Scientist: A tyrosine lies on the target's sheet, between an arginine pair and a stretch of aliphatic side chains. The target is Na+-translocating membrane potential-generating system MpsC domain-containing protein from Actinomycetota, and facing it is a 93-residue minibinder.

Target: MTASQRESQGGDLRREISRALVELMKETTGRGPGRARTYINENVIVTLLRDTMTKAERTLLDEDKDEAVRDLRRLFQGVLREQAIETVQRITGRKVLAFLSDHALDPDYAIETFILEPGLTNDGS

Starting binder: SEEELEEELRKELEEILEKLKNGEISEDEAEEKAEEAARRYAKKLEEAVAARRKTPSPARSVSFTFFNPRLKVFIHVVFEGDKLLAIIFIPDD

Backbone model:
């Protein structure tokens, strides 16, 4: 095994996916999460996003409007779904068979799980 | 119930994490034990579903996310049907 093959693909893919999902979230909701971490285990890709609460959402929570914030986030997850799938497919070159999205307010996180078609050889045929 | 099965899995995974944090087991041992716990969960879940006599359906993907505030770790588990695809421990730092 060559170190360049293993390190380059794993590190590059994780960083690229994290960056792309952060950018997508920012473009869609107007907020950028404070942290993003992507984990890849063969055909499963998981991105954990932290510090996702916007100033507007914080204001609503301070006024006990928790359900409004949850409803808004659920709607944005629906809007994000197809674009997130497309983004991961473009970056990885593999088909996404399932997308699972979840979030919470305390702790403040979103977690995006992509299940890809099983890996094929490097020629894509 | 499915809730009881999820709680059992959560408790087992949290125990494994504590032993790993305490140095009682290695990372390889923790992964092995976590897989064993997930396989037990999947078997019990399949038995519960079979008891309701459901016809086969396309494999359904599900995930669970647990946060342990004492350990400051997210535990994320991913299944496709009864097959465990991943268990990921994510430090919250």
């Amino acid at each position: 095994m060559t170190a360049s093959q293993r390190e380059s693909q794993g590190g590059d893919l994780r960083r690229e996916i994290s960056r792309a999902l952060v950018e997508l979230m920012k473009e869609t909701t107007g907020r950028g999460p404070g942290r993003a971490r992507t984990y890849i285990n063969e055909n499963v890709i998981v991105t954990l996003l932290r510090d996702t609460m916007t100033k507007a959402e914080r204001t609503l929570l301070d006024e006990d409007k928790d359900e409004a914030v949850r409803d808004l986030r659920r709607l944005f997850q629906g809007v994000l779904r197809e674009q997130a799938i497309e983004t991961v497919q473009r970056i990885t070159g593999r088909k996404v068979l399932a997308f699972l999205s979840d979030h919470a307010l305390d702790p403040d996180y979103a977690i995006e799980t992509f299940i890809l078609e099983p890996g094929l050889t490097n020629d894509g045929s | 119930s499915e809730e009881e099965l999820e709680e059992e899995l959560r408790k087992e995974l949290e125990e494994i994490l504590e032993k790993l944090k305490n140095g009682e087991i290695s990372e390889d041992e923790a992964e092995e034990k976590a897989e064993e716990a997930a396989r037990r969960y999947a078997k019990k879940l399949e038995e519960a579903v079979a008891a309701r006599r459901k016809t086969p359906s396309p494999a359904r993907s599900v995930s669970f996310t647990f946060f342990n505030p004492r350990l400051k770790v997210f535990i994320h588990v991913v299944f496709e049907g009864d097959k465990l695809l991943a268990i990921i421990f994510i430090p919250d730092d």

Colleague: That tyrosine is Y39. Every structure here is predicted, and every outcome comes from comparing computed interfaces, with nothing measured. The binder presents three strands. The first touches target L100, P107, Y109 and I111. On the second, F74 meets target L48, R50, P107 and Y109, while H76 hydrogen-bonds to target T113. The third covers target Y39, V44 and V46, and leads into an acidic tail beside target R35, R37 and R50.

Scientist: What is your verdict on L85F/A86I: a help, a hindrance, or neither?

Colleague: A large hindrance, as predicted. Binder L85 starts against target V44 and I115, with binder A86 also on that valine. The variant cannot be placed reliably, so its contacts are unknown. Two larger side chains may crowd this end of the strand.

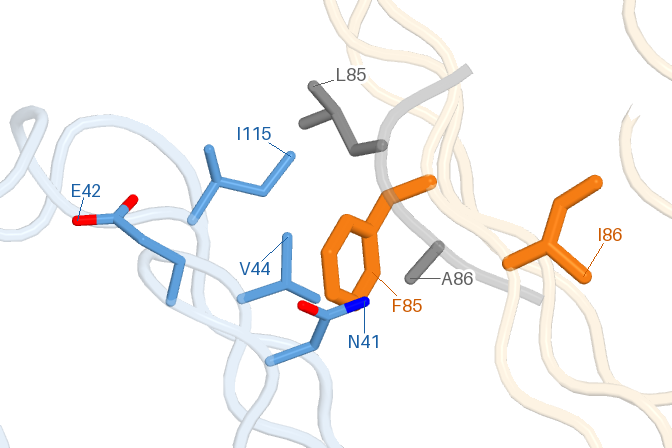
L85F/A86I laid onto the earlier pose near target N41, E42, V44 and I115, with old side chains gray, new ones orange and target residues blue. In every panel, a dashed line is a polar contact in that particular model; a bond that most other predictions lack is treated as absent in the text.

Scientist: Gain, loss or no change from S61Q/L85Y/A86S?

Colleague: A large predicted loss. Binder Q61 keeps target L100 and adds A98 and I115. Binder Y85 retains the leucine's partners and hydrogen-bonds to target N43, while binder S86 stays on target V44. These contacts don't explain the drop, though burying polar groups against hydrophobic residues could be costly.

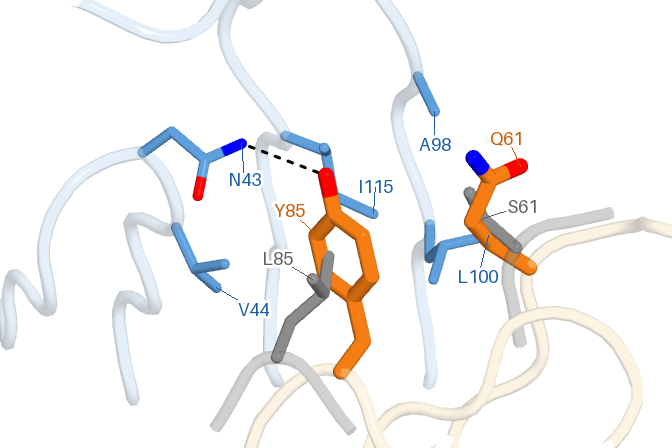
L85Y and S61Q with target N43, V44, A98, L100 and I115.

Scientist: Should I prioritize V62Y/F67S when choosing binders to make?

Colleague: No particular reason; predicted binding is about the same. The binder gives up a faint touch on target L100 at position 62 and ring contact with target P107 at 67. The pose shifts: binder S61 leaves target L100, and binder F74 trades target R50 and P107 for I111. The ring at 67 appears dispensable.

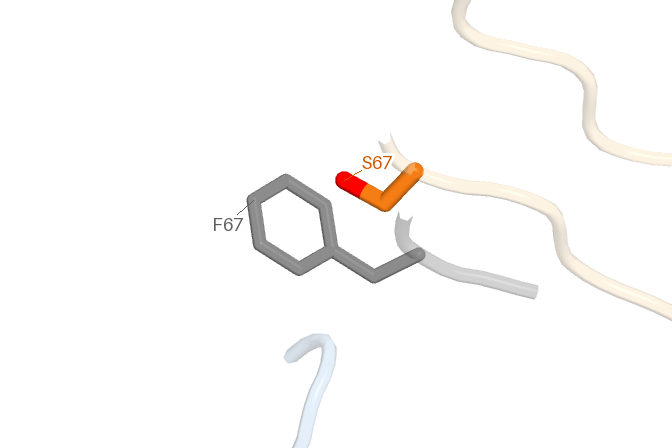
F67S with the old binder laid onto the new pose and no target residue close enough to draw.

Scientist: Would swapping the working design for S61T/I90V improve our hit?

Colleague: No, the prediction is a major setback. Binder S61 normally rests on target L100, and binder I90 on target Y39 and L48, but no trustworthy pose emerges for the variant. Valine may be too short to span the latter pair, although this trial doesn't separate the changes.

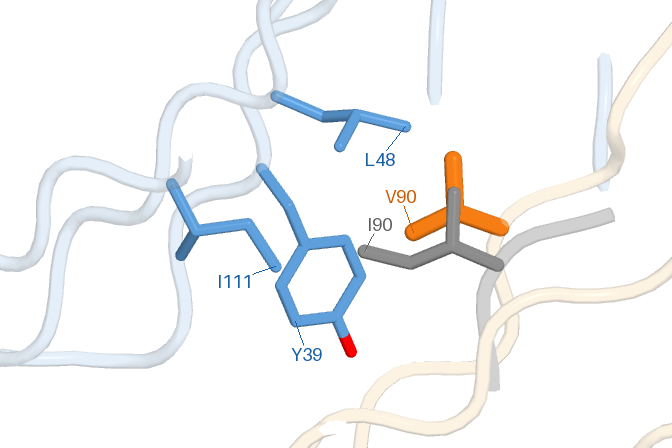
I90V with target Y39, L48 and I111.

Scientist: Would ordering S61P/I88M give me a better binder?

Colleague: No, an equivalent one is expected. Flexible, hydrophobic M88 keeps the binder on target Y39 and V46, and position 61 moves from target L100 to A98 and I115. Binder T65 gains a hydrogen bond to target D102, while binder L85 and I90 lose target V44 and L48, respectively. Those shifts may cancel, and the working design remains the original.

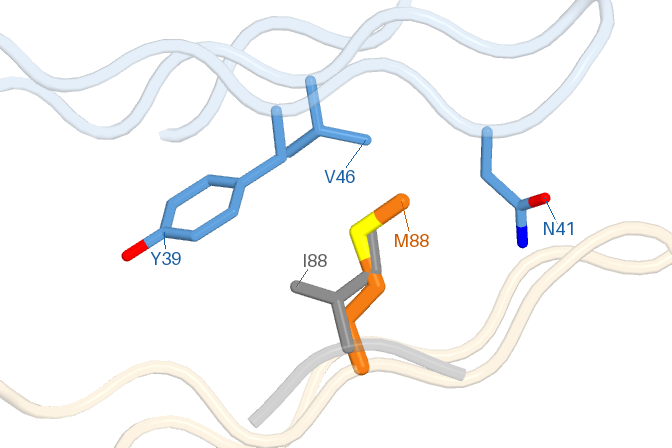
I88M with target Y39, N41 and V46.

Scientist: What does I90T/D93G do to binding?

Colleague: It sharply weakens predicted binding, leaving the pose uncertain. Threonine puts a smaller, polar group where binder I90 meets target Y39 and L48. Binder D93 has a backbone hydrogen bond to target R35 and a salt bridge to target R37, and glycine cannot make that bridge. Either change could be responsible.

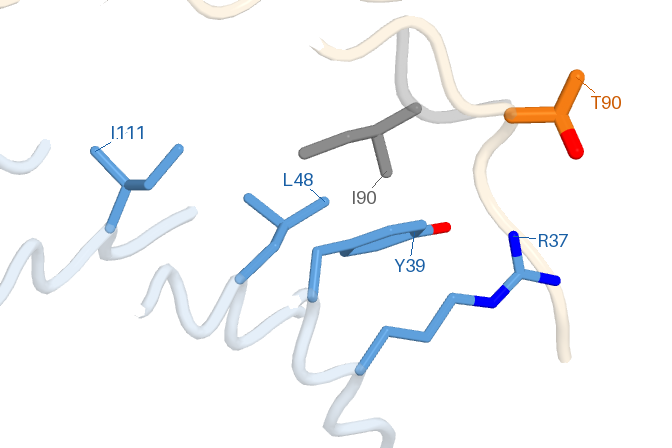
I90T laid onto the earlier pose near target R37, Y39, L48 and I111.

Scientist: Is R39E/F74L/A86N a help, a hindrance, or neither?

Colleague: A severe hindrance, computationally, with no dependable placement. Binder R39 is a helix residue without a steady target partner. Suspicion falls more on removing the binder's F74 ring from target L48, R50, P107 and Y109, or on replacing its A86 with a polar amide beside target V44.

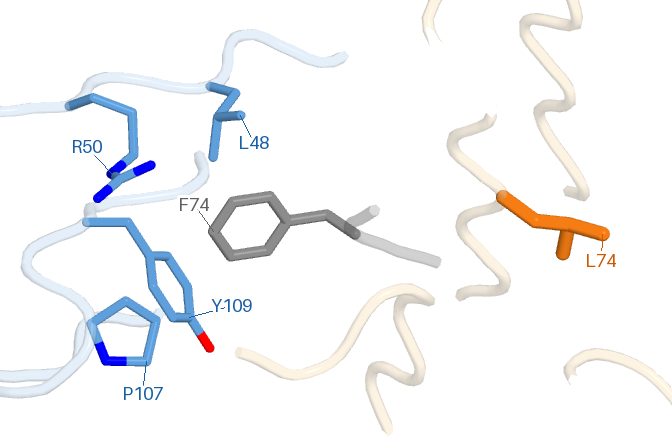
F74L laid onto the earlier pose near target L48, R50, P107 and Y109.

Scientist: Gain, loss or no change from I88L/D92V/D93H?

Colleague: A predicted loss. Binder L88 keeps target V46 but exchanges Y39 for Q5. The tail forfeits its salt bridges: binder V92 merely rests on target R50, and binder H93 grazes target R35 and R50. Binder F74 also loses target R50, while binder E35 picks up target M1. Poorer charge pairing and less cover for target Y39 are both plausible causes.

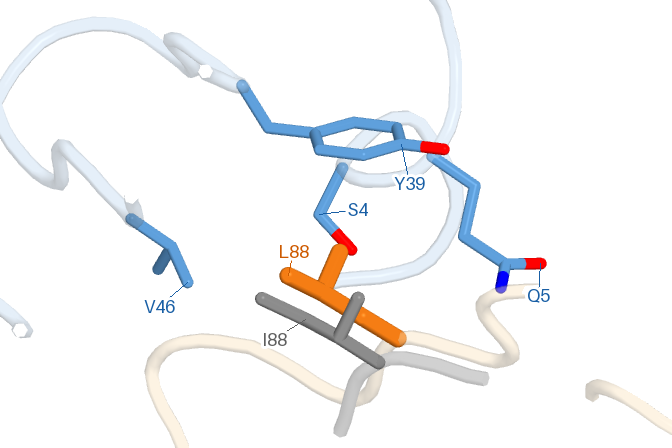
I88L with target S4, Q5, Y39 and V46.

Scientist: Should I prioritize E31Q/I87V?

Colleague: Yes, prioritize it; predicted binding rises. One change neutralizes a charge on the binder's second helix, and the other trims a side chain on its third strand. Neither position touches the target steadily before or after, so the contacts offer no explanation. Both changes enter the working design.

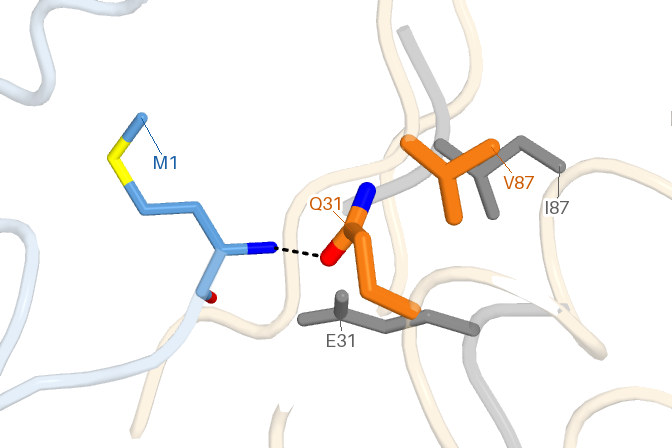
E31Q/I87V with target M1.

Scientist: Would swapping that design for its V62Y/F74M/F89V variant improve our hit?

Colleague: No, a large setback is expected. Binder M74 keeps target L48 and Y109 but loses R50, perhaps for lack of a flat ring. Binder position 62 still skims target L100, and 89 loses its slight touch on target Y39. Binder T65 also leaves target Y109, and the bridge from binder D92 to target R35 breaks. No single change can be blamed.

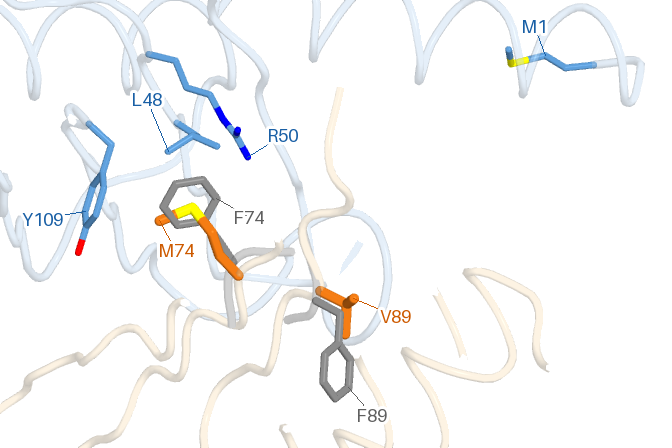
F74M and F89V with target M1, L48, R50 and Y109.

Scientist: Would ordering E27Y/V78I give me a better binder than I have now?

Colleague: No, a much worse one, by prediction. Binder position 27 has no steady target contact either way. Binder V78 sits against target T113 and I115, whereas isoleucine keeps only T113. The extra carbon may fit poorly, though the helix change could also matter.

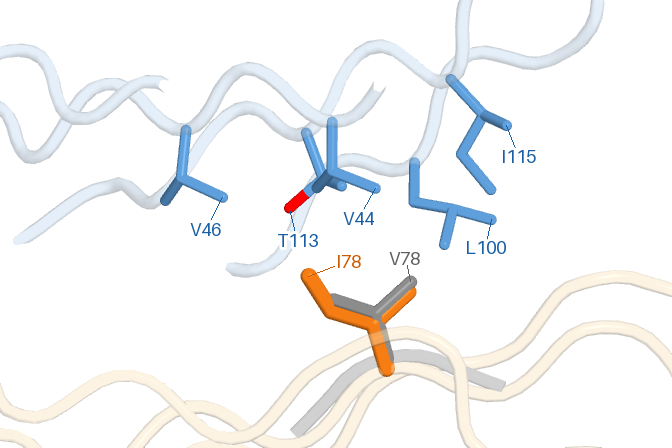
V78I with target V44, V46, L100, T113 and I115.

Scientist: What does R53G/A59N/I88F do to binding?

Colleague: It strengthens modelled binding, and all three changes are carried forward. Where binder I88 covers target Y39 and V46, phenylalanine also reaches target N41 and V44. Binder V78 gains target V44, and binder A86 gains target N41. The broad ring probably fills this patch better. Neither loop position has a steady partner before or after, but indirect help from them remains possible.

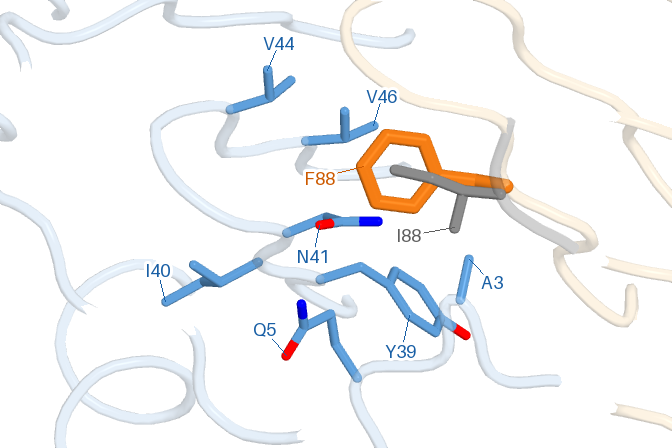
I88F with target Y39, I40, N41, V44 and V46.

Scientist: Your verdict on F79L/A86V/I90M: help, hindrance, or neither?

Colleague: A big predicted hindrance, and the binder's position becomes unclear. Beforehand, binder F79 only brushes target I115, binder A86 meets target N41 and V44, and binder I90 meets target Y39 and L48. All the replacements are hydrophobic, which suggests that shape matters too: valine adds a branch at 86, and methionine removes one at 90.

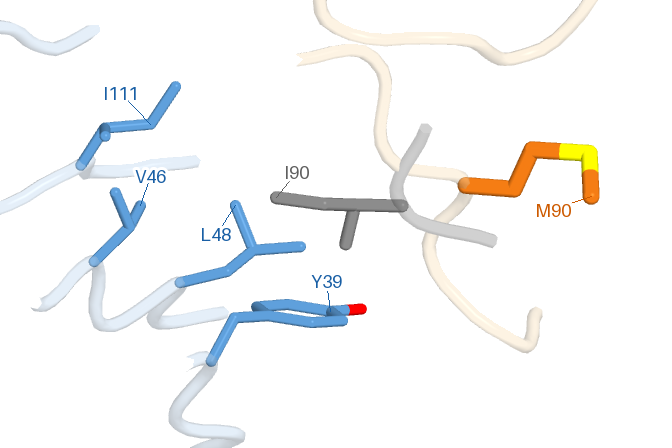
I90M with target Y39, V46, L48 and I111.

Scientist: Gain, loss or no change from E6R/S61A/F67Y?

Colleague: No real change is predicted, so the working design stands. Binder position 6 still lacks a steady partner, while A61 and Y67 keep target L100 and P107, respectively. Binder T65 gains target I111 and a hydrogen bond to target D102, as binder F74 loses target P107. Removing one hydroxyl and adding another on the first strand seems tolerated.

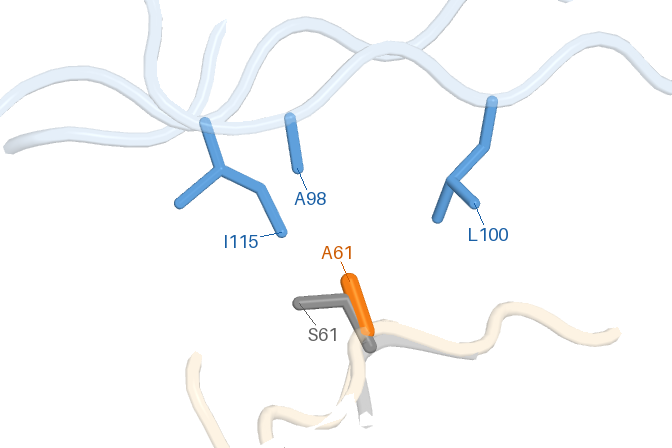
S61A with target A98, L100 and I115.

Scientist: Should I prioritize F74W/F79K/F88L?

Colleague: No, deprioritize it; computed binding falls steeply. Binder W74 keeps the phenylalanine's partners, and K79 loses a glancing touch on target I115. Binder L88 retains target V46 but surrenders Y39, N41 and V44, and binder A86 loses target N41 too. That supports the value of a ring at 88, without clearing the other changes.

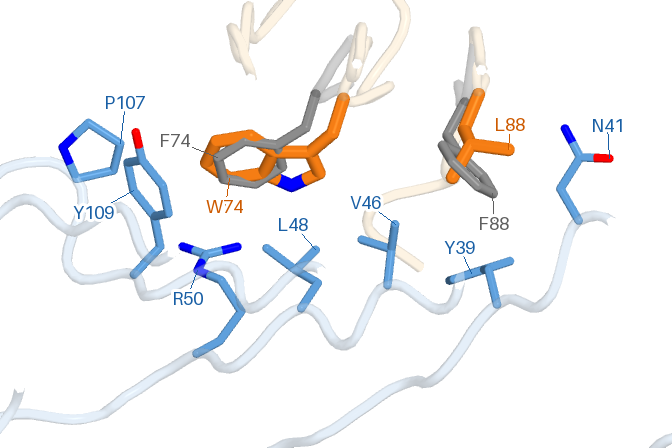
F74W and F88L with target Y39, N41, V46, L48, R50, P107 and Y109.

Scientist: Would swapping the working design for V62I/S63T/F67I improve our hit?

Colleague: Yes, a predicted improvement, and all three are kept. Binder position 63 goes from grazing target L100 to resting on target Y109, perhaps helped by threonine's methyl group. Binder I62 loses the faint touch on target L100, and I67 now only brushes target P107. Binder T65 moves from target Y109 to P107, and binder S61 eases off target L100. Binder N59 gains target I115, and binder F88 adds target I40. The benefit may come from this overall reseating.

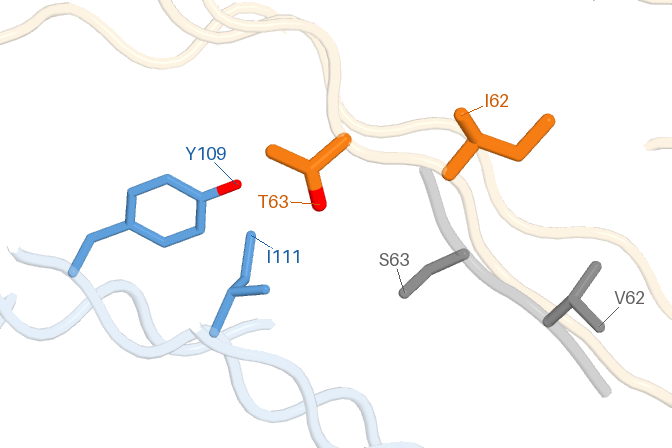
S63T and V62I near target Y109 and I111, with the old binder laid onto the new pose.

Scientist: Would ordering S61D/A86H/F89M give me a better binder?

Colleague: No, a far worse one is predicted, with no credible pose. Beforehand, binder S61 lightly touches target L100 and T113, and binder F89 skims target Y39. Binder A86 lies against target N41 and V44, where histidine may be too bulky. The new charge or the lost ring could also contribute.

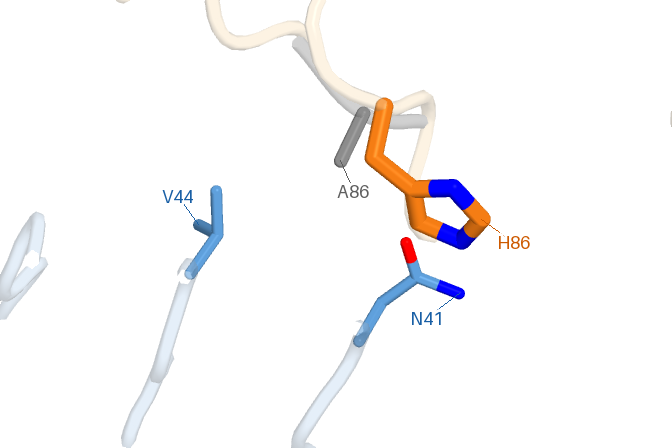
A86H with target N41 and V44.

Scientist: Which design comes out best overall?

Colleague: The one carrying E31Q/R53G/A59N/V62I/S63T/F67I/I87V/I88F. Its predicted binding is far better than the original's, and its interface is modelled with confidence.

Final binder: SEEELEEELRKELEEILEKLKNGEISEDEAQEKAEEAARRYAKKLEEAVAARGKTPSPNRSITFTFINPRLKVFIHVVFEGDKLLAVFFIPDD

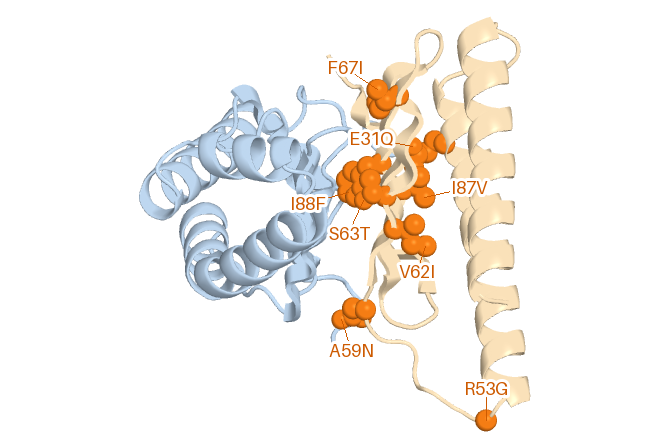
The final complex, target pale blue and binder pale orange, with side chains that differ from the start as orange spheres.

Scientist: So what does this target want from a binder?

Colleague: The predictions favor a closely fitted, mostly hydrophobic sheet face. Binder F88 spreads an aromatic ring over target Y39, I40, N41, V44 and V46, and binder F74 sets another among target L48, R50, P107 and Y109. Binder H76 touches target V46 and I111 and hydrogen-bonds to T113, though no trial tests it.

Around these, they favor aliphatic V78, L85 and I90 on the binder, a small A86, and acidic D92 and D93 opposite the target's arginines. The first strand is more adaptable, with binder T63 and T65 on target Y109 and P107 in the best design.

They discourage larger or polar residues at binder position 86, aromatics at 85, leucine at 88, replacing F74 or I90, and neutralizing the tail. Because every trial combines changes, each of these preferences is an inference, firmest where it recurs, as at binder positions 74, 86 and 90.